# Mutating an antibody Fv against an ABM domain-containing protein

The target was an ABM domain-containing protein from the Terrabacteria group.

Target sequence: MPFMIRFDQGTVTVEQYHAINQGLEDAGQGNPVGREYHVGYIEDDGRLSVVDIWDSMENFETFGETLLPVLEAVGADAGEPRILPVDNIILGQ

Starting Fv, with VH and VL each numbered sequentially: VH: EVQLQQSGVELVRAGSSVKMSCKASGYDFIKHRVNWVKQRPGQGLEWIGYNAPIFSYTTYNEKFKGKTTLTVDKSSNTAYMQLRSLTSEDSAVYFCARGGKKGDRGYWDYWGQGTTLTVSS VL: DIQMTQIPSSLSASLGDRVSISCRASQDIDDDLNWYQQKPDGTIKLLIYFADNLESGVPSRFSGSGSGTDYSLTISNLEQEDIATYFCQQDYEDTATFGGGTKLEIK

Modelled complex:
């Protein structure tokens, strides 16, 4: 059963978001196992928030072992994620 | 060496609450789930839920959502389980167990020694 | 909920015997099936994970098999120290359910 992960409680800037993505790429986790979809989106106040779809909580937790040091190295506060079970996914064209 | 040390025997009155602990050592605490299990005398094992410390995430067996609260203290490498509104049905041995995994599959490779809870009327 | 049916509930055998314990899931669990041993003093340890992988330090007389919904634990050449209760467990899709247990006695 997939899970939606929302990082929308933090204070990540667009610049930090790109630095985080680069740090993940450098650690070999630019396309982590189990992440089915990733959206970085801009809030009205300019903050960067993320919605991910993960195939399992186990894979997301494993990804966290790379993500947290990268966040610390960038100095980014992504906040605690909100974790929600997915009922349905309809793919676009 | 990996160890899970659970708090001691609890004798408590019906209607009260109890909080028991599971102190982890010998591994990186945040990288592993802590599962909790109930075993009534002469009975099988019943999963209560887990903490995933890496994201402060908790999952409960639906049967236990109103009964239990699972927390972690990352600074002391300790998981806690609080049981509320105790009845005689809560008298059991409670285990904590470390979650290991390979990919998206889990197994519980180390177990605490258990905490015996006796609820008196 | 995934139900686990474990048989037999108790088993009496002789030293040196070969015994098997059966565990059936109410749905396909994709080999996400583990076996645990609980000694008479109450201590629990992992024996087999992912249906057929032997945990480090567990004697090779223990083996697991099965797939889909049907799994088994086999203990060859039974020893006195094998007196215990054995549990299967599914850990499929972020839930866990145990079988009812099998109490093994040596006569």
């Amino acid at each position: 059963m997939p899970f939606m992960i929302r990082f929308d409680q933090g204070t990540v800037t667009v610049e930090q978001y790109h630095a985080i993505n680069q740090g993940l790429e450098d650690a070999g986790q630019g396309n982590p196992v189990g992440r089915e979809y990733h959206v970085g989106y801009i809030e009205d106040d300019g903050r960067l928030s993320v919605v991910d779809i993960w195939d399992s909580m186990e894979n997301f937790e494993t990804f966290g072992e790379t993500l947290l040091p990268v966040l610390e190295a960038v100095g980014a506060d992504a906040g605690e994620p909100r974790i929600l079970p997915v009922d349905n996914i309809i793919l676009g064209q | 060496e990996v160890q899970l040390q659970q708090s001691g025997v609890e004798l408590v009155r019906a209607g009260s609450s109890v909080k028991m602990s599971c102190k982890a050592s010998g591994y990186d605490f945040i990288k592993h789930r802590v599962n909790w299990v109930k075993q009534r005398p002469g009975q099988g094992l019943e999963w209560i839920g887990y903490n995933a410390p890496i994201f402060s995430y908790t999952t409960y067996n639906e049967k236990f959502k109103g009964k239990t609260t699972l927390t972690v203290d990352k600074s002391s490498n300790t998981a806690y389980m609080q049981l509320r509104s105790l009845t005689s049905e809560d008298s059991a041995v409670y285990f904590c167990a470390r979650g290991g995994k390979k990919g998206d599959r889990g197994y519980w490779d180390y177990w605490g020694q258990g905490t015996t809870l006796t609820v008196s009327s | 909920d995934i139900q686990m049916t474990q048989i037999p509930s108790s088993l009496s055998a002789s030293l040196g015997d070969r015994v098997s314990i059966s565990c059936r899931a109410s749905q396909d669990i994709d080999d996400d099936l583990n076996w645990y041993q609980q000694k008479p003093d109450g201590t629990i340890k992992l024996l087999i994970y992912f249906a057929d992988n032997l945990e480090s330090g567990v004697p090779s007389r223990f083996s697991g098999s099965g797939s889909g919904t049907d799994y088994s634990l086999t203990i060859s050449n039974l020893e006195q120290e094998d007196i215990a209760t054995y549990f299967c467990q599914q850990d499929y899709e972020d839930t866990a359910t145990f079988g009812g247990g099998t109490k093994l006695e040596i006569k």

All structures and effects on binding below were computed predictions, not measurements.

## VH Tyr50Trp

VH Tyr50, in CDR-H2, only grazed target Met57 and Glu61. With Tyr50Trp, predicted binding weakened, so the starting design remained the reference.

The tryptophan kept just a light touch on target Glu61. Meanwhile, VH Arg33 lost its salt bridge to target Glu58 and its packing against both Glu58 and Glu61. The larger ring probably disturbed that arginine while adding little of its own.

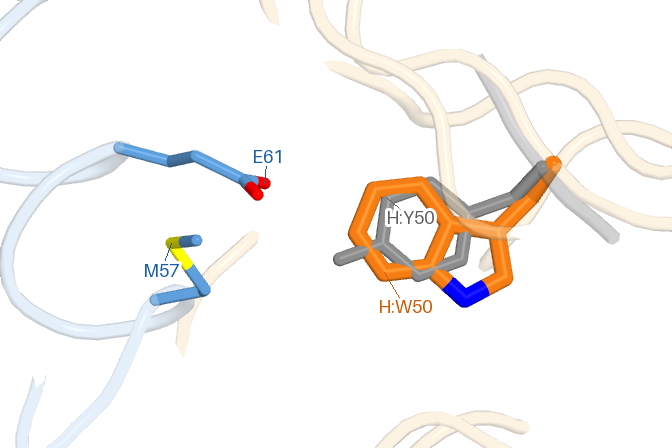
VH Tyr50Trp, with the old side chain in gray, the new one in orange, and target Met57 and Glu61 in blue. Only one of the repeated predictions is pictured each time, with dashes for its possible hydrogen bonds; the discussion ignores those that don't recur across predictions.

## VH Ile54Asn

VH Ile54, also in CDR-H2, lay against a helical stretch of the target at Glu61, Gly64, Glu65 and Leu68. The predicted affinity of Ile54Asn showed a steep decline from the reference, and the mutation was dropped.

The mutant could not be placed reliably on the target, leaving no new contacts to inspect. Glycine exposes a patch of helix that a branched hydrophobic side chain can cover, along with the nearby leucine. A polar amide was probably a poor substitute there.

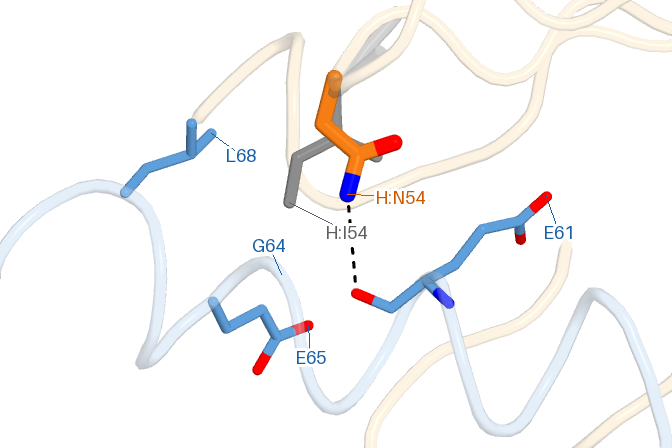
VH Ile54Asn with target Glu61, Gly64, Glu65 and Leu68.

## VH Ser56Asp

VH Ser56 in CDR-H2 made marginal contact with Glu80, in a target loop. After Ser56Asp, the modelled interface was plausibly as stable as before, and the reference kept its serine.

The aspartate had no persistent contact with the target. An acid near a glutamate might be expected to cost something, but this one presumably stayed far enough away, in solvent, to matter little.

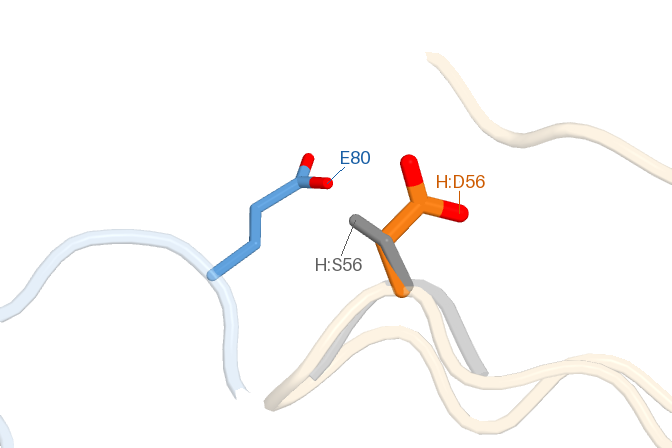
VH Ser56Asp with target Glu80.

## VH Phe55Leu

VH Phe55 in CDR-H2 packed against the target's helical Phe60 and Gly64 and its loop residue Pro81. Judged against the reference, the Phe55Leu mutant's predicted hold on the target was much looser, and it was discarded.

No dependable binding mode emerged. Leucine is still hydrophobic, so greasiness alone was apparently insufficient. The site probably needed the reach and broad, flat face of an aromatic ring.

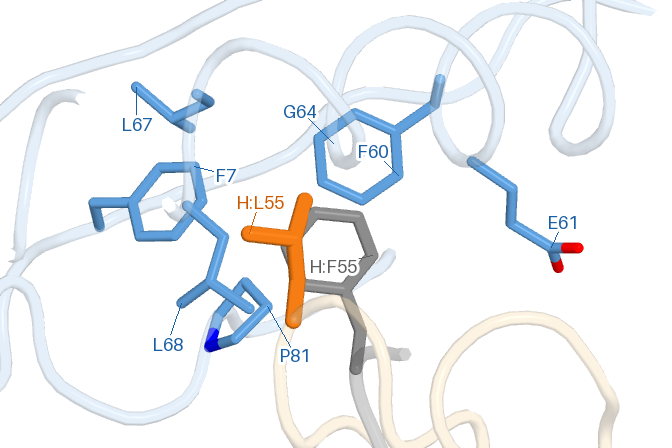
VH Phe55Leu among target residues including Phe7, Phe60, Gly64 and Pro81.

## VH Phe55Leu + VH Tyr57Leu + VL Asp94Lys

This mutant combined Phe55Leu, at the contact with target Phe60, Gly64 and Pro81, with VH Tyr57Leu and VL Asp94Lys. VH Tyr57 rested on target Met57 and Ile83. VL Asp94, in CDR-L3, touched target Phe3 and sat near the like charge of target Glu58. When introduced together, the mutations severely impaired predicted binding, and none was kept.

The pose was too uncertain to assign contacts. Phe55Leu had been very damaging alone and could account for the loss, so little could be learned about the other two.

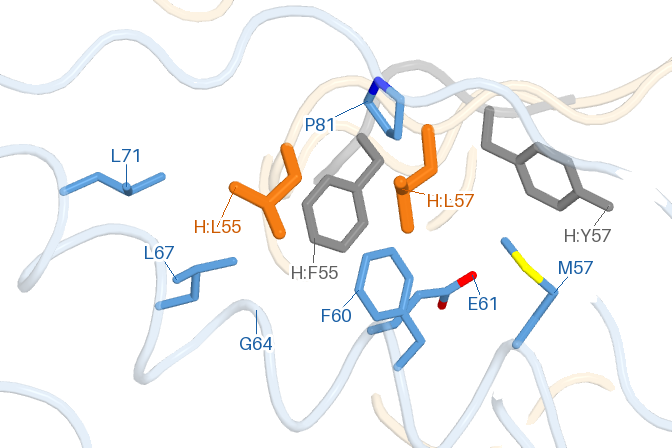
VH Phe55Leu + VH Tyr57Leu with target residues including Met57, Phe60, Gly64 and Pro81.

## VH Phe55Ser

Here a small polar side chain replaced the VH Phe55 ring that lay on target Phe60, Gly64 and Pro81. For Phe55Ser, the computed result was a large regression from the reference, which stayed unchanged.

The Fv again found no convincing position on the target. Serine would leave most of this nonpolar patch uncovered, consistent with the ring having served as an anchor.

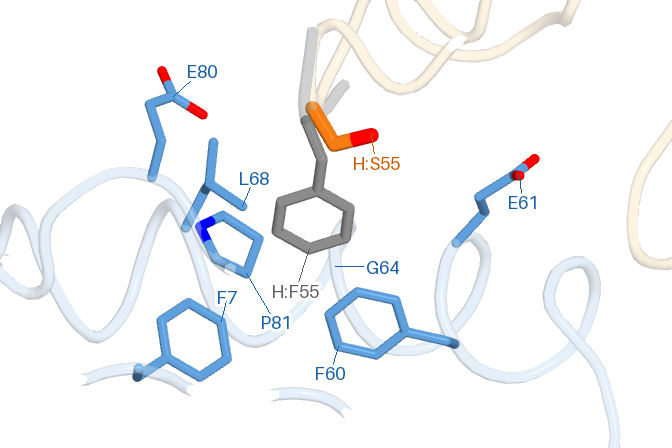
VH Phe55Ser laid onto the earlier design's pose, with target residues including Phe7, Phe60, Gly64 and Pro81.

## VL Asp94Tyr

VL Asp94 contacted Phe3 on a target strand, with its carboxylate close to target Glu58. With Asp94Tyr, predicted binding weakened, and the aspartate stayed.

The tyrosine packed against target Met1, Phe3 and Ser56 and hydrogen-bonded to the Met1 backbone. Removing a like-charge pair and adding contacts looked favorable on paper, so the contacts did not explain the loss.

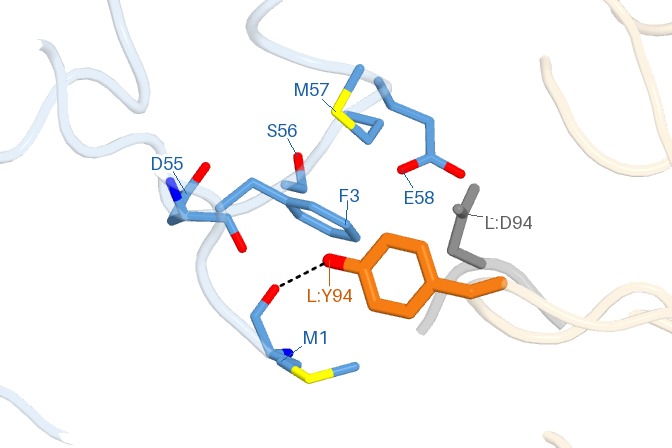
VL Asp94Tyr with target residues including Met1, Phe3, Ser56 and Glu58.

## VH Lys31Tyr + VH Gly106Met + VL Asp30Ser

VH Lys31 in CDR-H1 leaned on target Glu65, while VH Gly106 in CDR-H3 and VL Asp30 in CDR-L1 had no regular partner on the target. The predicted affinity of Lys31Tyr + Gly106Met + Asp30Ser was an improvement, and this mutant became the reference.

VH Tyr31 kept the contact with target Glu65, VH Met106 reached target Glu58, and VL Ser30 remained out of contact. Elsewhere, framework residue VH Lys74 gained a salt bridge to target Glu80. VH Arg33 gave up its packing and salt bridge with target Glu58, and VH Ile54 no longer lay on target Glu65. The new packing and ion pair may have outweighed those losses, but no single mutation could be credited.

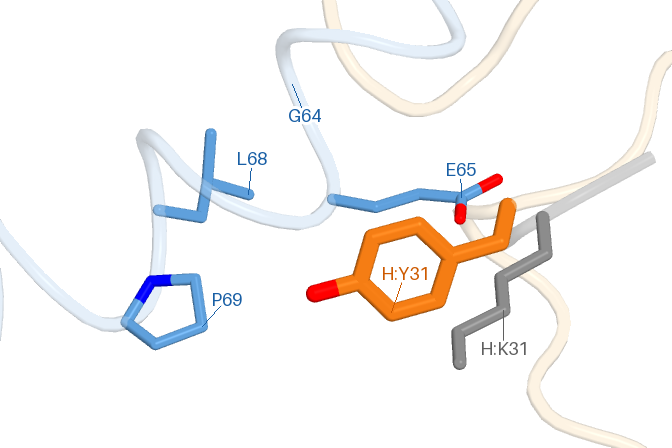
VH Lys31Tyr with target Gly64, Glu65, Leu68 and Pro69.

## VH Ala52Met + VH Phe55Met + VL Asp94Trp

In the new reference, VH Ala52 sat against target Glu61, and VH Phe55 covered target Phe60, Gly64, Leu68 and Pro81. VL Asp94 only brushed target Phe3. After Ala52Met + Phe55Met + Asp94Trp, the modelled interface was plausibly far less stable, and the set was rejected.

There was no trustworthy complex to examine. Loss of the ring at VH 55 fitted the earlier results, although crowding from either of the other, enlarged side chains could also have contributed.

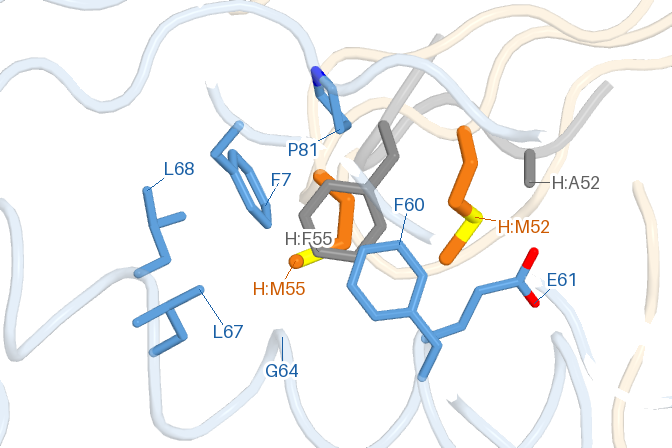
VH Ala52Met + VH Phe55Met with target residues including Phe60, Glu61, Gly64 and Pro81.

## VH Arg33Gly

VH Arg33 in CDR-H1 packed against target Glu61 and formed a salt bridge with it. Compared with the reference, the Arg33Gly mutant's predicted hold was far looser, so the arginine was retained.

Glycine made no lasting contact. VH Tyr50 picked up a hydrogen bond to target Glu61, but VH Lys101 lost its salt bridge to target Glu65. VH Met106 also left target Glu58, which now lay near the negative charge of VH Asp104. The arginine probably both balanced the acidic helix and helped hold CDR-H3 in position, roles that a neutral hydrogen bond could not fill.

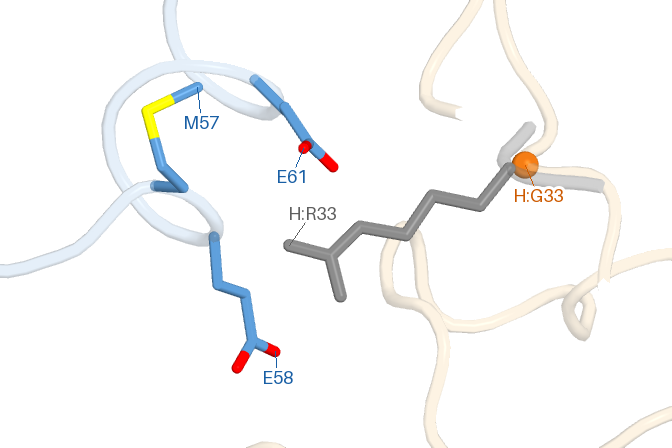
VH Arg33Gly with target Met57, Glu58 and Glu61.

## VH Phe55Ala

This mutation trimmed VH Phe55, which touched target Phe60, Gly64, Leu68 and Pro81, to a methyl group. When introduced into the reference, Phe55Ala greatly impaired predicted binding and was not carried forward.

The binding orientation became uncertain. Since nonpolar alanine fared badly just as serine had, the missing ring was a likelier cause than polarity.

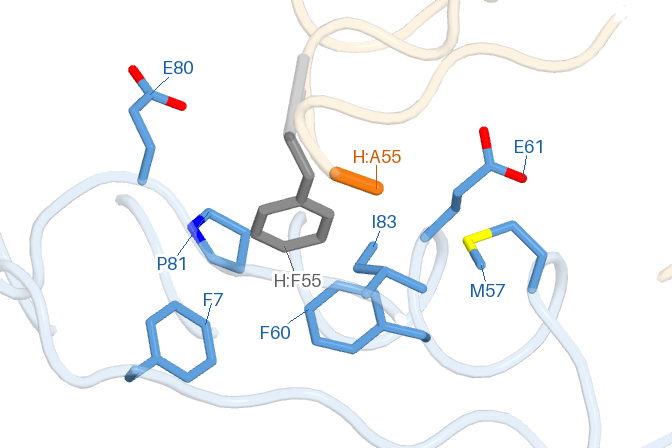
VH Phe55Ala with target residues including Phe7, Phe60, Pro81 and Ile83.

## VH Phe55Trp

Here an indole replaced the VH Phe55 ring lying against target Phe60, Gly64, Leu68 and Pro81. For Phe55Trp, the computed result was an improvement on the reference, and this mutant took its place.

The tryptophan preserved those contacts, extended to target Phe7 and Glu61, and hydrogen-bonded to the backbone of target Phe60. The larger aromatic surface probably filled the site more completely, and the indole NH offered a donor that phenylalanine lacks. This fitted the losses with leucine, serine and alanine, all smaller and nonaromatic.

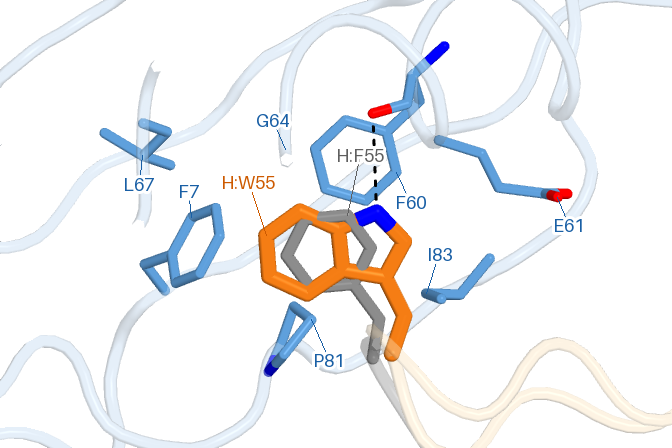
VH Phe55Trp with target residues including Phe7, Phe60, Glu61, Gly64 and Pro81.

## VH Lys101Arg + VH Tyr107Ala + VL Glu93Asp

VH Lys101 in CDR-H3 formed a salt bridge with target Glu65. Neither VH Tyr107 in the same loop nor VL Glu93 in CDR-L3 consistently touched the target. With Lys101Arg + Tyr107Ala + Glu93Asp, predicted binding held steady, and the reference was not replaced.

The arginine made the same salt bridge, and the other two positions stayed off the interface. The simplest reading was that either positive side chain could serve, although offsetting effects could not be excluded.

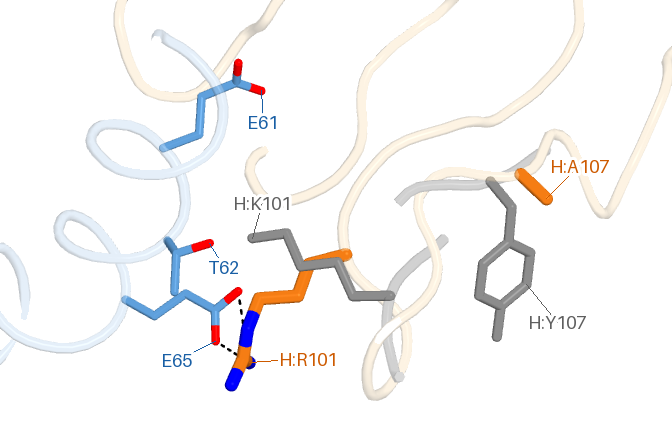
VH Lys101Arg + VH Tyr107Ala with target Glu61, Thr62 and Glu65.

## VH Ser56Ala + VH Tyr57Phe + VL Asp94Tyr

VH Ser56 skimmed target Glu80, VH Tyr57 rested on target Met57 and Ile83, and VL Asp94 by now had no stable contact. The predicted affinity of Ser56Ala + Tyr57Phe + Asp94Tyr declined sharply from the reference, and all three were dropped.

VH Ala56 still skimmed target Glu80, while VH Phe57 kept the old packing and added target Phe3. VL Tyr94 lay against target Met1, Phe3 and Met57, with hydrogen bonds to the backbones of both methionines. These contacts offered no clear explanation. Asp94Tyr was a suspect because it had hurt alone, but the two lost VH hydroxyls may also have mattered.

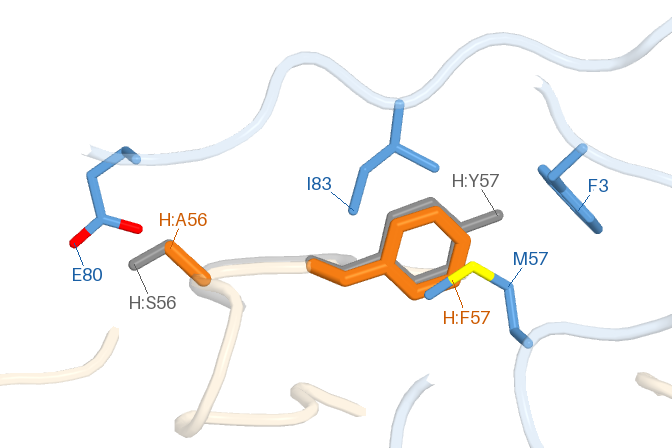
VH Ser56Ala + VH Tyr57Phe with target Phe3, Met57, Glu80 and Ile83.

## VL Glu93Gly

VL Glu93 had no sustained contact with the target. After Glu93Gly, the modelled interface was plausibly as stable as before, and the reference kept its glutamate.

The glycine did not engage the target either, although VH Lys101 gained a hydrogen bond to target Thr62. The side chain at VL 93 probably contributed little to the interface.

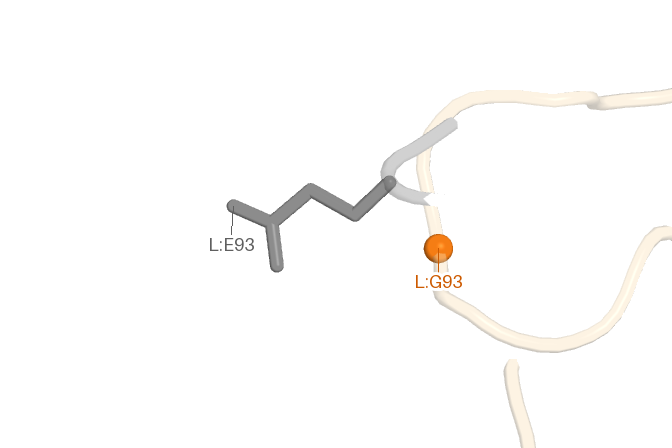
VL Glu93Gly, with the old binder laid onto the new pose and no target residue near enough to draw.

## VH Lys101Arg + VH Asp104Lys + VH Trp108Met

All three positions lay in CDR-H3. VH Lys101 paired with target Glu65, whereas VH Asp104 and Trp108 had no settled target contacts. Judged against the reference, the predicted hold of Lys101Arg + Asp104Lys + Trp108Met was firmer, and the set was carried forward.

VH Arg101 maintained the salt bridge, VH Lys104 packed against target Glu58 and formed a salt bridge with it, and VH Met108 stayed out of contact. The unmutated VH Arg105 gained packing on target Glu58 and Glu61 and a backbone hydrogen bond with Glu58, while VH Met106 lost its contact there. Reversing the charge at VH 104 beside an acidic helix was a plausible source of the gain, but that mutation was never tested alone.

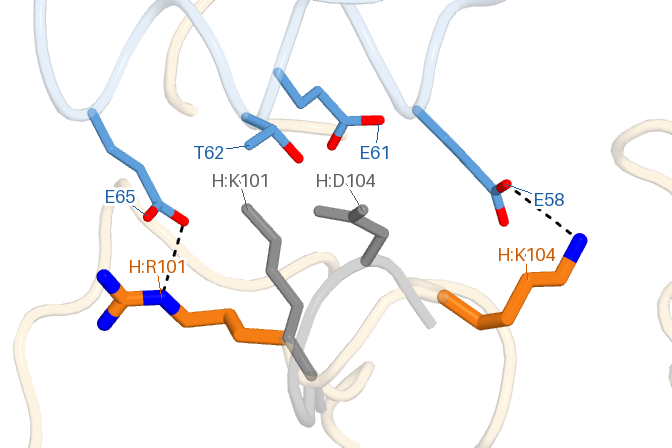
VH Lys101Arg + VH Asp104Lys with target Glu58, Glu61, Thr62 and Glu65.

## The final design

The best design overall carried VH Lys31Tyr + Phe55Trp + Lys101Arg + Asp104Lys + Gly106Met + Trp108Met, together with VL Asp30Ser. It was predicted to bind far better than the starting Fv, with a confidently modelled interface.

Final sequence: VH: EVQLQQSGVELVRAGSSVKMSCKASGYDFIYHRVNWVKQRPGQGLEWIGYNAPIWSYTTYNEKFKGKTTLTVDKSSNTAYMQLRSLTSEDSAVYFCARGGRKGKRMYMDYWGQGTTLTVSS VL: DIQMTQIPSSLSASLGDRVSISCRASQDISDDLNWYQQKPDGTIKLLIYFADNLESGVPSRFSGSGSGTDYSLTISNLEQEDIATYFCQQDYEDTATFGGGTKLEIK

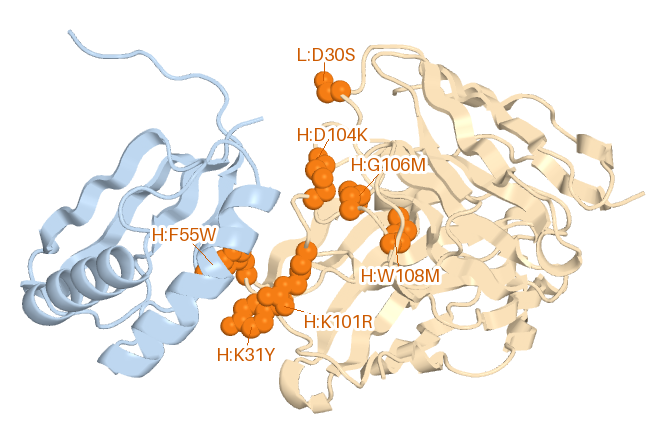
The whole final complex, with the target in pale blue, the binder in pale orange, and side chains that differ from the start as orange spheres.

## What this target wants from a binder

The predictions favored a hydrophobic anchor in CDR-H2. VH 55 needed a large aromatic side chain, with tryptophan the best tried, to cover the target patch around Phe7, Phe60, Gly64, Leu68 and Pro81. Beside it, nonpolar VH Ile54 covered the helix. VH Ala52 on target Glu61 and VH Tyr57 on target Met57 and Ile83 completed this packing, though neither was mutated alone.

They also favored positive charge facing the target's acidic helix. VH Arg33 on target Glu61 had the most direct support. In the final model, VH Lys104 paired with target Glu58, and VH Arg101 and Arg105 paired with target Glu65, against which VH Tyr31 also packed. Target Glu80 took a salt bridge from VH Lys74 and a hydrogen bond from VH Ser56.

The predictions argued against a smaller, nonaromatic residue at VH 55, asparagine at VH 54, removal of the VH Arg33 side chain, and tryptophan at VH 50. They also disfavored tyrosine at VL 94, where added contacts came with weaker predicted binding.